Researcher: The surface this nanobody covers is a helix, a neighbouring strand and their adjoining loops on late endosomal/lysosomal adaptor and MAPK and MTOR activator 5, from Schistosomatidae.

The target sequence is: METKLLGNLSRVSSNPKVTAVQCIDSDGLCIASHGTVNDQTAGVLSSIYKHAAGIEESSESPVLIIEFESKSSILCEVYGVLTVVHKNQ

The starting binder is: QVQLQESGGGLVQPGGSLRLSCAASGFTLSDYIMYWVRQAPEKGLEWVSTITARRGNLWYADSVKGRFTVSRDNAKNTLYLQMNSLKPEDAAQYYCAKLSPKRRYTYRLYRGQGTQVTVSS

Modeller: All the structures and binding effects here come from computation rather than measurement. Numbering runs sequentially along each chain, without an antibody scheme.

Researcher: On the binder, Tyr35 in CDR1 and Thr50 in CDR2 hydrogen-bond to the target's Ile48 backbone and His51, respectively. Tyr105 in CDR3 meets target Glu56, Glu60 and Val63. Could Y35D/T50N/Y105N cost some grip?

Modeller: Yes, the predicted grip loosens, and no reliable bound structure emerges. Trading two aromatic rings for small polar groups may remove packing, but no substitution can be singled out.

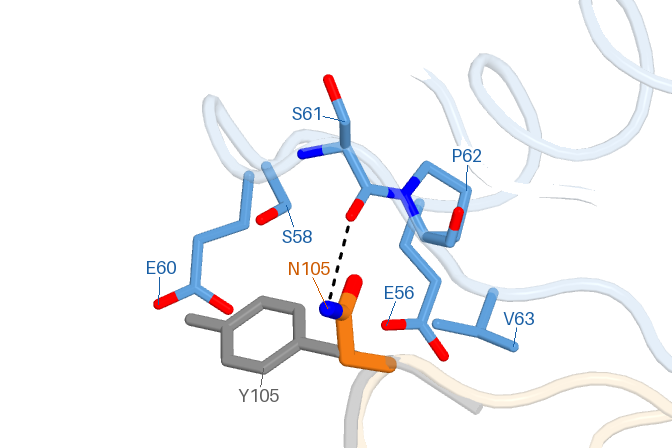
Y105N near target Glu56, Glu60 and Val63, with the old side chain gray, the new one orange and target residues blue. These views use one predicted model apiece and draw its polar contacts as dashes; some don't hold up in repeat predictions, and the text doesn't count them.

Researcher: Binder Trp59 in CDR2 rests against target His51. In CDR3, Lys102 grazes target Ile65, while Leu109 bonds to that residue's backbone and touches target Ile66. Is W59N/K102Y/L109I bad news for binding?

Modeller: Yes, predicted binding suffers badly. The binder's placement is uncertain, so contacts cannot tell us which change matters.

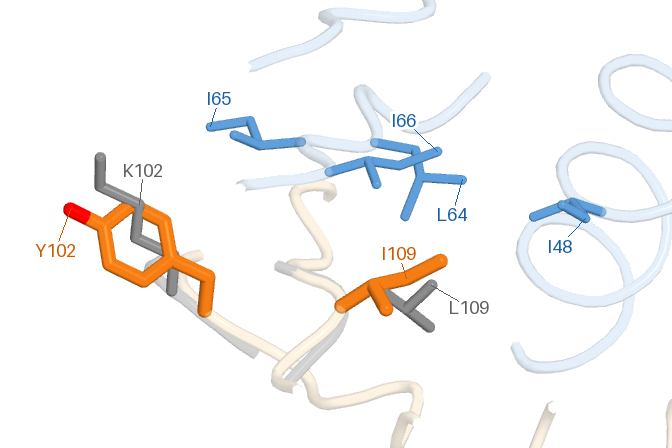
L109I and K102Y with target Ile48, Leu64, Ile65 and Ile66.

Researcher: Binder Tyr107 in CDR3 lies among target Ile55, Glu56, Pro62 and Leu64, hydrogen-bonding to Glu56 and the strand's backbone. How would Y107V change engagement?

Modeller: It weakens predicted engagement, leaving no dependable pose. Valine is probably too short to bridge helix and strand, and it lacks tyrosine's hydroxyl.

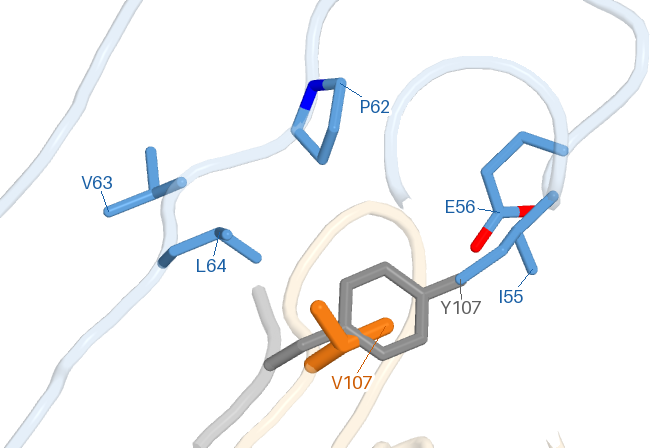
Y107V laid onto the earlier pose, near target Ile55, Glu56 and Leu64.

Researcher: Binder Lys102 only brushes target Ile65. Could K102L loosen the hold?

Modeller: No, the computed hold tightens, making this the best design so far. Leucine also hardly reaches Ile65, so the contacts don't explain the gain.

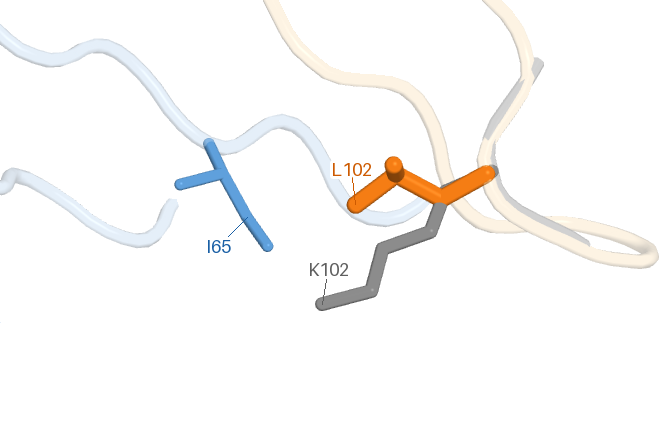
K102L beside target Ile65.

Researcher: With Leu102 kept, does Y35F/L109D hurt? Binder Tyr35 bonds to the target's Ile48 backbone, and binder Leu109 sits along target Ile65 and Ile66.

Modeller: Yes, modelled binding falls sharply. Phe35 has no stable contact, while Asp109 keeps the strand contacts and adds a hydrogen bond to the target's Glu67 backbone. Binder Thr50 also loses its bond to target His51. The missing hydroxyl, a charge in greasy surroundings, or both could be responsible.

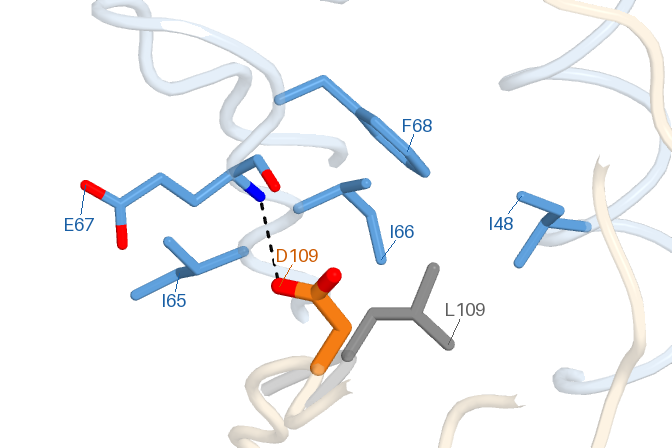
L109D with target Ile48, Ile65, Ile66, Glu67 and Phe68.

Researcher: Binder Trp59 leans on target His51. What would W59Y do to engagement?

Modeller: Predicted engagement is about unchanged, and Trp59 stays. Tyrosine lies against the same histidine, suggesting that either aromatic ring can cover it.

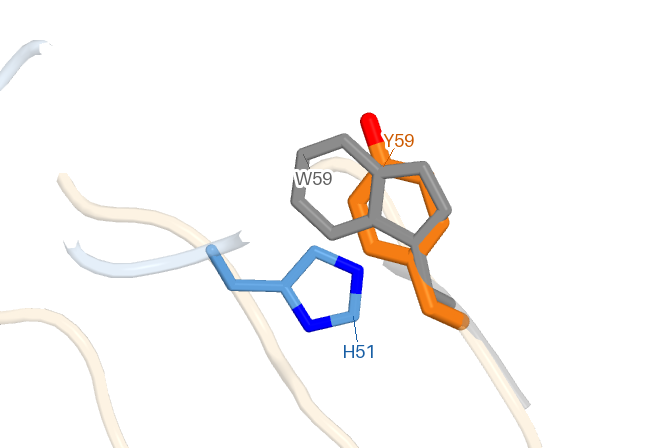
W59Y beside target His51.

Researcher: In CDR3, Pro101 has no lasting contact. Tyr105 touches target Glu56, Ser58 and Glu60, with hydrogen bonds to Ser58 and the Val63 backbone. Could P101R/Y105P cost some grip?

Modeller: No, the predicted grip tightens, and this becomes the best design so far. Arg101 forms a salt bridge with target Glu56, Pro105 keeps the old contacts except Ser58, and binder Thr106 now meets target Ile65. Pairing opposite charges plausibly helps, though this variant cannot divide the credit.

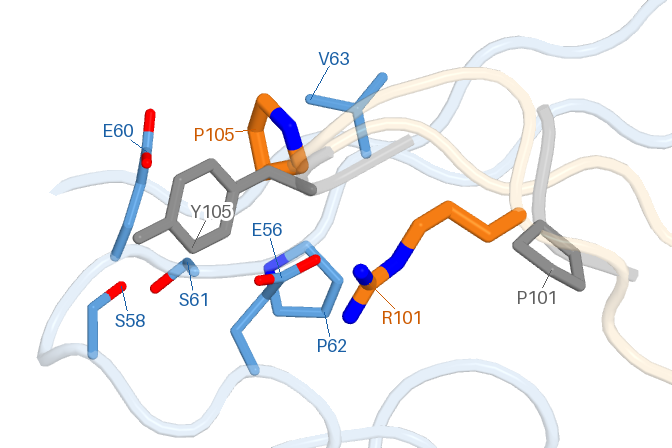
P101R/Y105P near target Glu56, Ser58, Glu60 and Val63.

Researcher: Carrying both forward, is L109F bad news? Binder Leu109 pairs backbones with target Ile65 and presses against Ile66.

Modeller: Yes, computed binding drops steeply, with no trustworthy pose. The ring may be too bulky for the way this design's CDR3 sits on the strand.

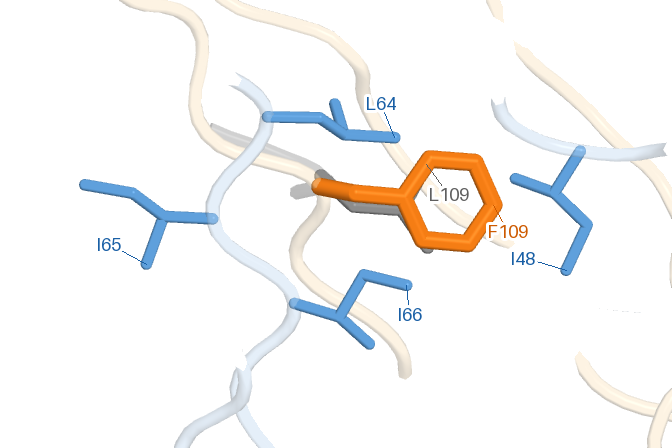
L109F with target Ile48, Leu64, Ile65 and Ile66.

Researcher: Binder Leu99 in CDR3 nestles against target Ala52, Ile55 and Leu64. How would L99I alter engagement?

Modeller: It weakens modelled engagement. Ile99 retains only Leu64, losing both helix contacts. Isoleucine is just as large but branches nearer the backbone, so shape appears to matter alongside hydrophobicity.

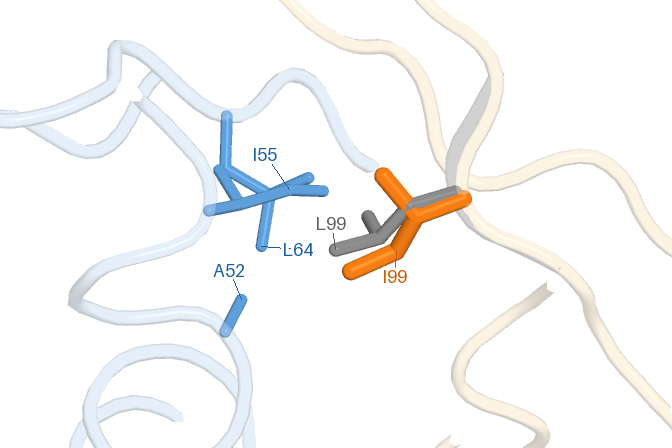
L99I with target Ala52, Ile55 and Leu64.

Researcher: Binder Tyr107 now touches target Ile55, Glu56 and Pro62, still hydrogen-bonding to Glu56. Could Y107R weaken the hold?

Modeller: Yes, the predicted hold is far weaker. Arg107 keeps the strand pairing, salt-bridges to target Glu56 and bonds to the Ala52 backbone, but the ring's packing disappears. Binder Tyr35 also loses target Ile48, as contacts along the helix rearrange. An added charge pair apparently cannot replace that aromatic fit.

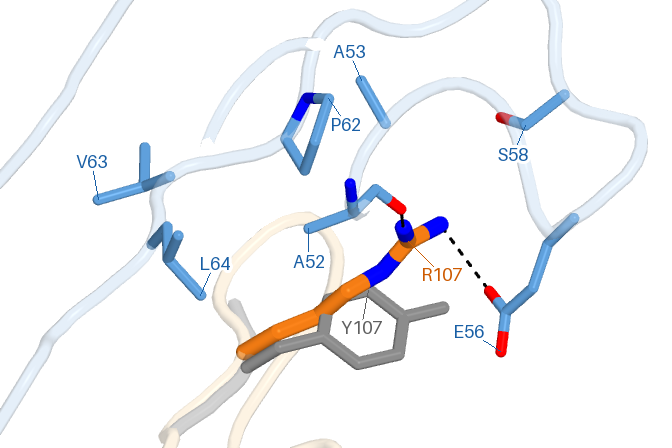
Y107R near target Ala52, Glu56, Pro62 and Val63.

Researcher: Binder Ser30 in CDR1 has no consistent contact, and Leu109 lies along target Ile65 and Ile66. Does S30I/L109F spell trouble?

Modeller: Yes, predicted binding suffers greatly, and the pose is unresolved. This resembles L109F alone, so Ile30 seems to offer no rescue.

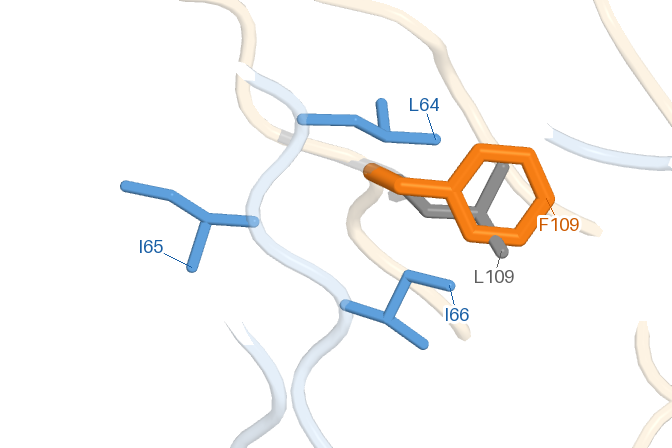
L109F beside target Leu64, Ile65 and Ile66.

Researcher: How would Y107N change engagement, given the binder ring's contacts with target Ile55, Glu56 and Pro62?

Modeller: Computed engagement is much weaker, without a reliable pose. Asparagine can hydrogen-bond but is short. Together with valine and arginine, it suggests this site needs tyrosine's combination of reach, flat surface and polar tip.

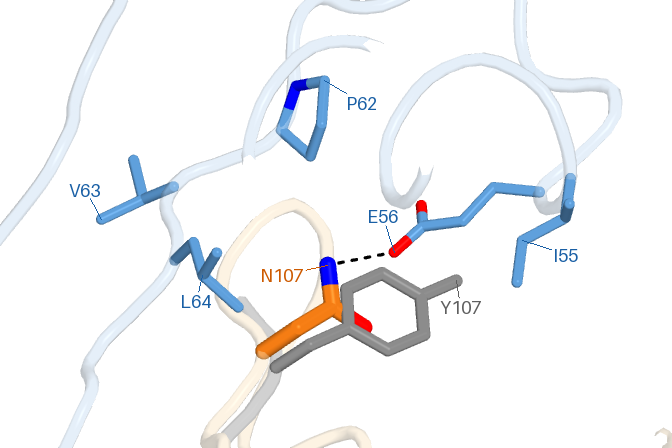
Y107N near target Ile55, Glu56, Pro62 and Leu64.

Researcher: Binder Arg101 makes a salt bridge with target Glu56. Could R101Y cost some grip?

Modeller: Yes, the modelled grip loosens. Tyr101 finds no steady partner, and binder Pro105 and Tyr107 stop packing against target Glu56. New links elsewhere, including binder Arg104 to target Glu60, apparently don't compensate. That supports a useful role for the positive charge at 101.

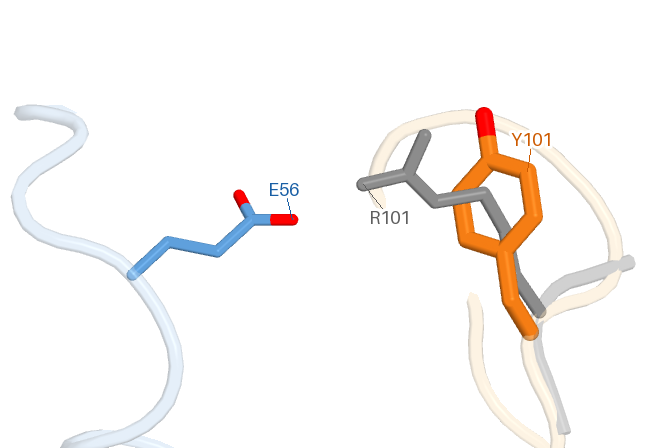
R101Y beside target Glu56.

Researcher: Binder Ser100 in CDR3 makes no regular contact, while Leu109 meets target Ile65 and Ile66. Is S100A/L109F bad for binding?

Modeller: Yes, expected binding is far poorer, and the binder cannot be placed with confidence. Alanine at 100 seems not to relieve the difficulty with Phe109 in this setting.

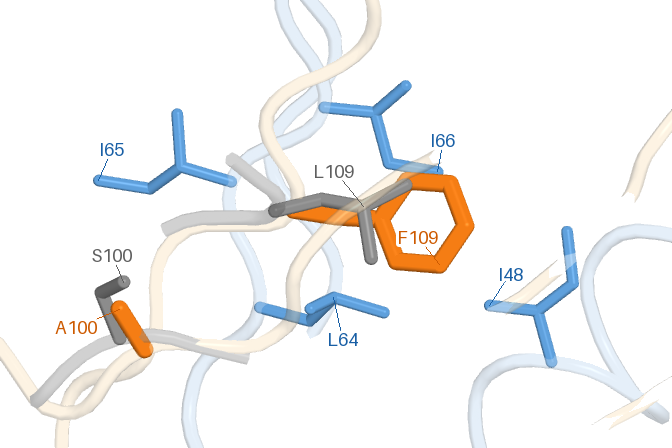
S100A/L109F with target Ile48, Leu64, Ile65 and Ile66.

Researcher: Binder Ile33 in CDR1 skims the helix, Thr50 bonds to target His51, and Leu99 touches target Ala52, Ile55 and Leu64. How would I33V/T50S/L99V affect engagement?

Modeller: It greatly weakens predicted engagement, with no convincing pose. Each side chain loses a carbon, which may leave gaps against the helix, though their individual effects are unknown.

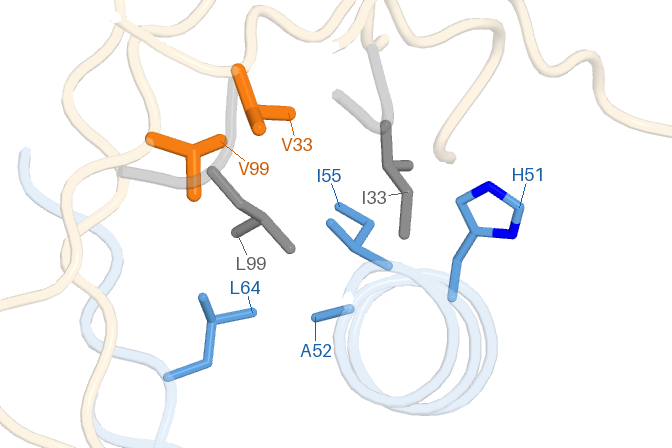
L99V and I33V with target His51, Ala52, Ile55 and Leu64.

Researcher: Binder Ser30 has no steady partner, Pro105 meets target Glu56, Glu60 and Val63, and Leu109 meets target Ile65 and Ile66. Could S30I/P105Y/L109F loosen the grip?

Modeller: No, the predicted grip tightens, giving a new best design so far. The binder shifts, and its backbone pairing slides two residues along the target strand: Tyr105 now pairs with Ile65, and Phe109 with Glu67. Tyr105 lies against target Glu56, Pro62 and Leu64, while Phe109 settles among target Val44, Ile48 and Phe68. Ile30 has no stable contact. Binder Tyr35 gains bonds to target Ser47, though framework Leu45 and Trp47 give up some packing.

Only P105Y separates this from S30I/L109F, so restoring tyrosine makes the difference in that background. Unlike proline, it has a backbone NH and an aromatic ring, which may permit the shift that gives Phe109 room.

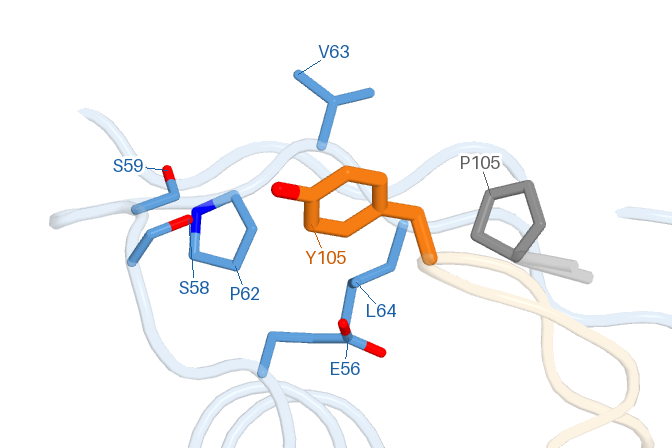
P105Y, with the old binder laid onto the new pose, near target Glu56, Pro62 and Leu64.

Researcher: In that design, binder Tyr35 touches and hydrogen-bonds to target Ser47 and Ile48, while Arg104 in CDR3 grazes target Glu56 and Ser58. Is Y35A/R104Y bad news?

Modeller: Yes, computed binding suffers heavily, and no clear pose remains. Losing Tyr35's ring and hydroxyl is the likelier cause, but R104Y may contribute.

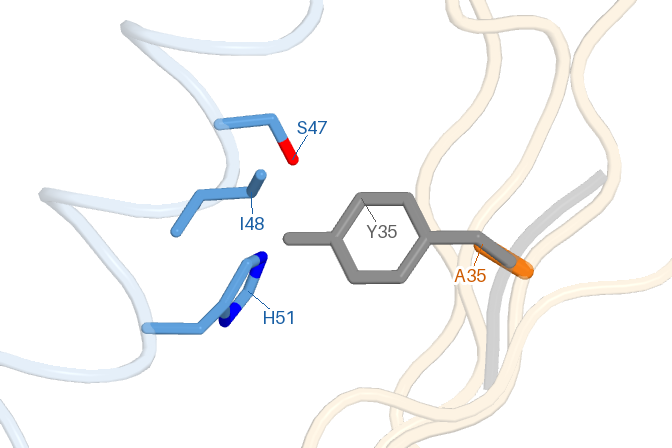
Y35A laid onto the earlier pose, with target Ser47, Ile48 and His51.

Researcher: Which design comes out best overall?

Modeller: The one carrying S30I/P101R/K102L/L109F, with its original Tyr105 restored. It is predicted to bind far better than the start, with a confidently modelled interface.

Its sequence is: QVQLQESGGGLVQPGGSLRLSCAASGFTLIDYIMYWVRQAPEKGLEWVSTITARRGNLWYADSVKGRFTVSRDNAKNTLYLQMNSLKPEDAAQYYCAKLSRLRRYTYRFYRGQGTQVTVSS

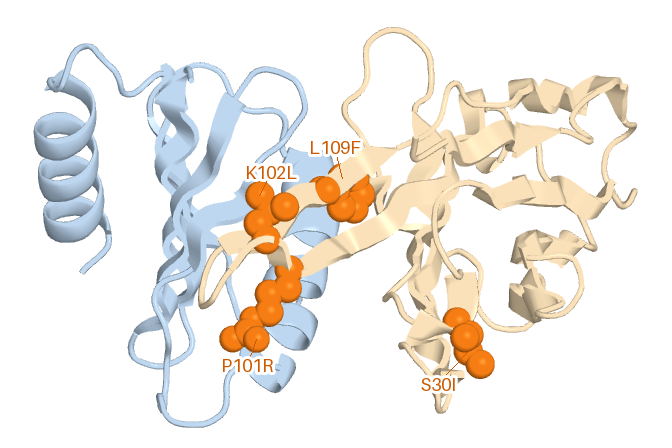
The whole final complex, with the target pale blue, the binder pale orange and side chains that differ from the start as orange spheres.

Researcher: What does this target want from a binder?

Modeller: The predictions favor a CDR3 that pairs backbones with the target strand at Ile65 and Glu67 while presenting aromatic side chains. Binder Tyr107 reaches across to the helix and target Glu56. Phe109 fills the hydrophobic patch of target Val44, Ile48 and Phe68, but is favored only alongside binder Tyr105.

Along the helix, they favor binder Tyr35 for packing and hydrogen bonds, leucine at 99 and an aromatic at 59, with Thr50 retained though never varied alone. Arginine at 101 complements target Glu56, and leucine at 102 helps for reasons the contacts leave open.

They argue against replacing binder Tyr107, removing the charge at 101, branching near the backbone at 99, or combining Phe109 with Pro105. Less certainly, because those changes came in combinations, they also disfavor losing Tyr35 or putting an acid at 109.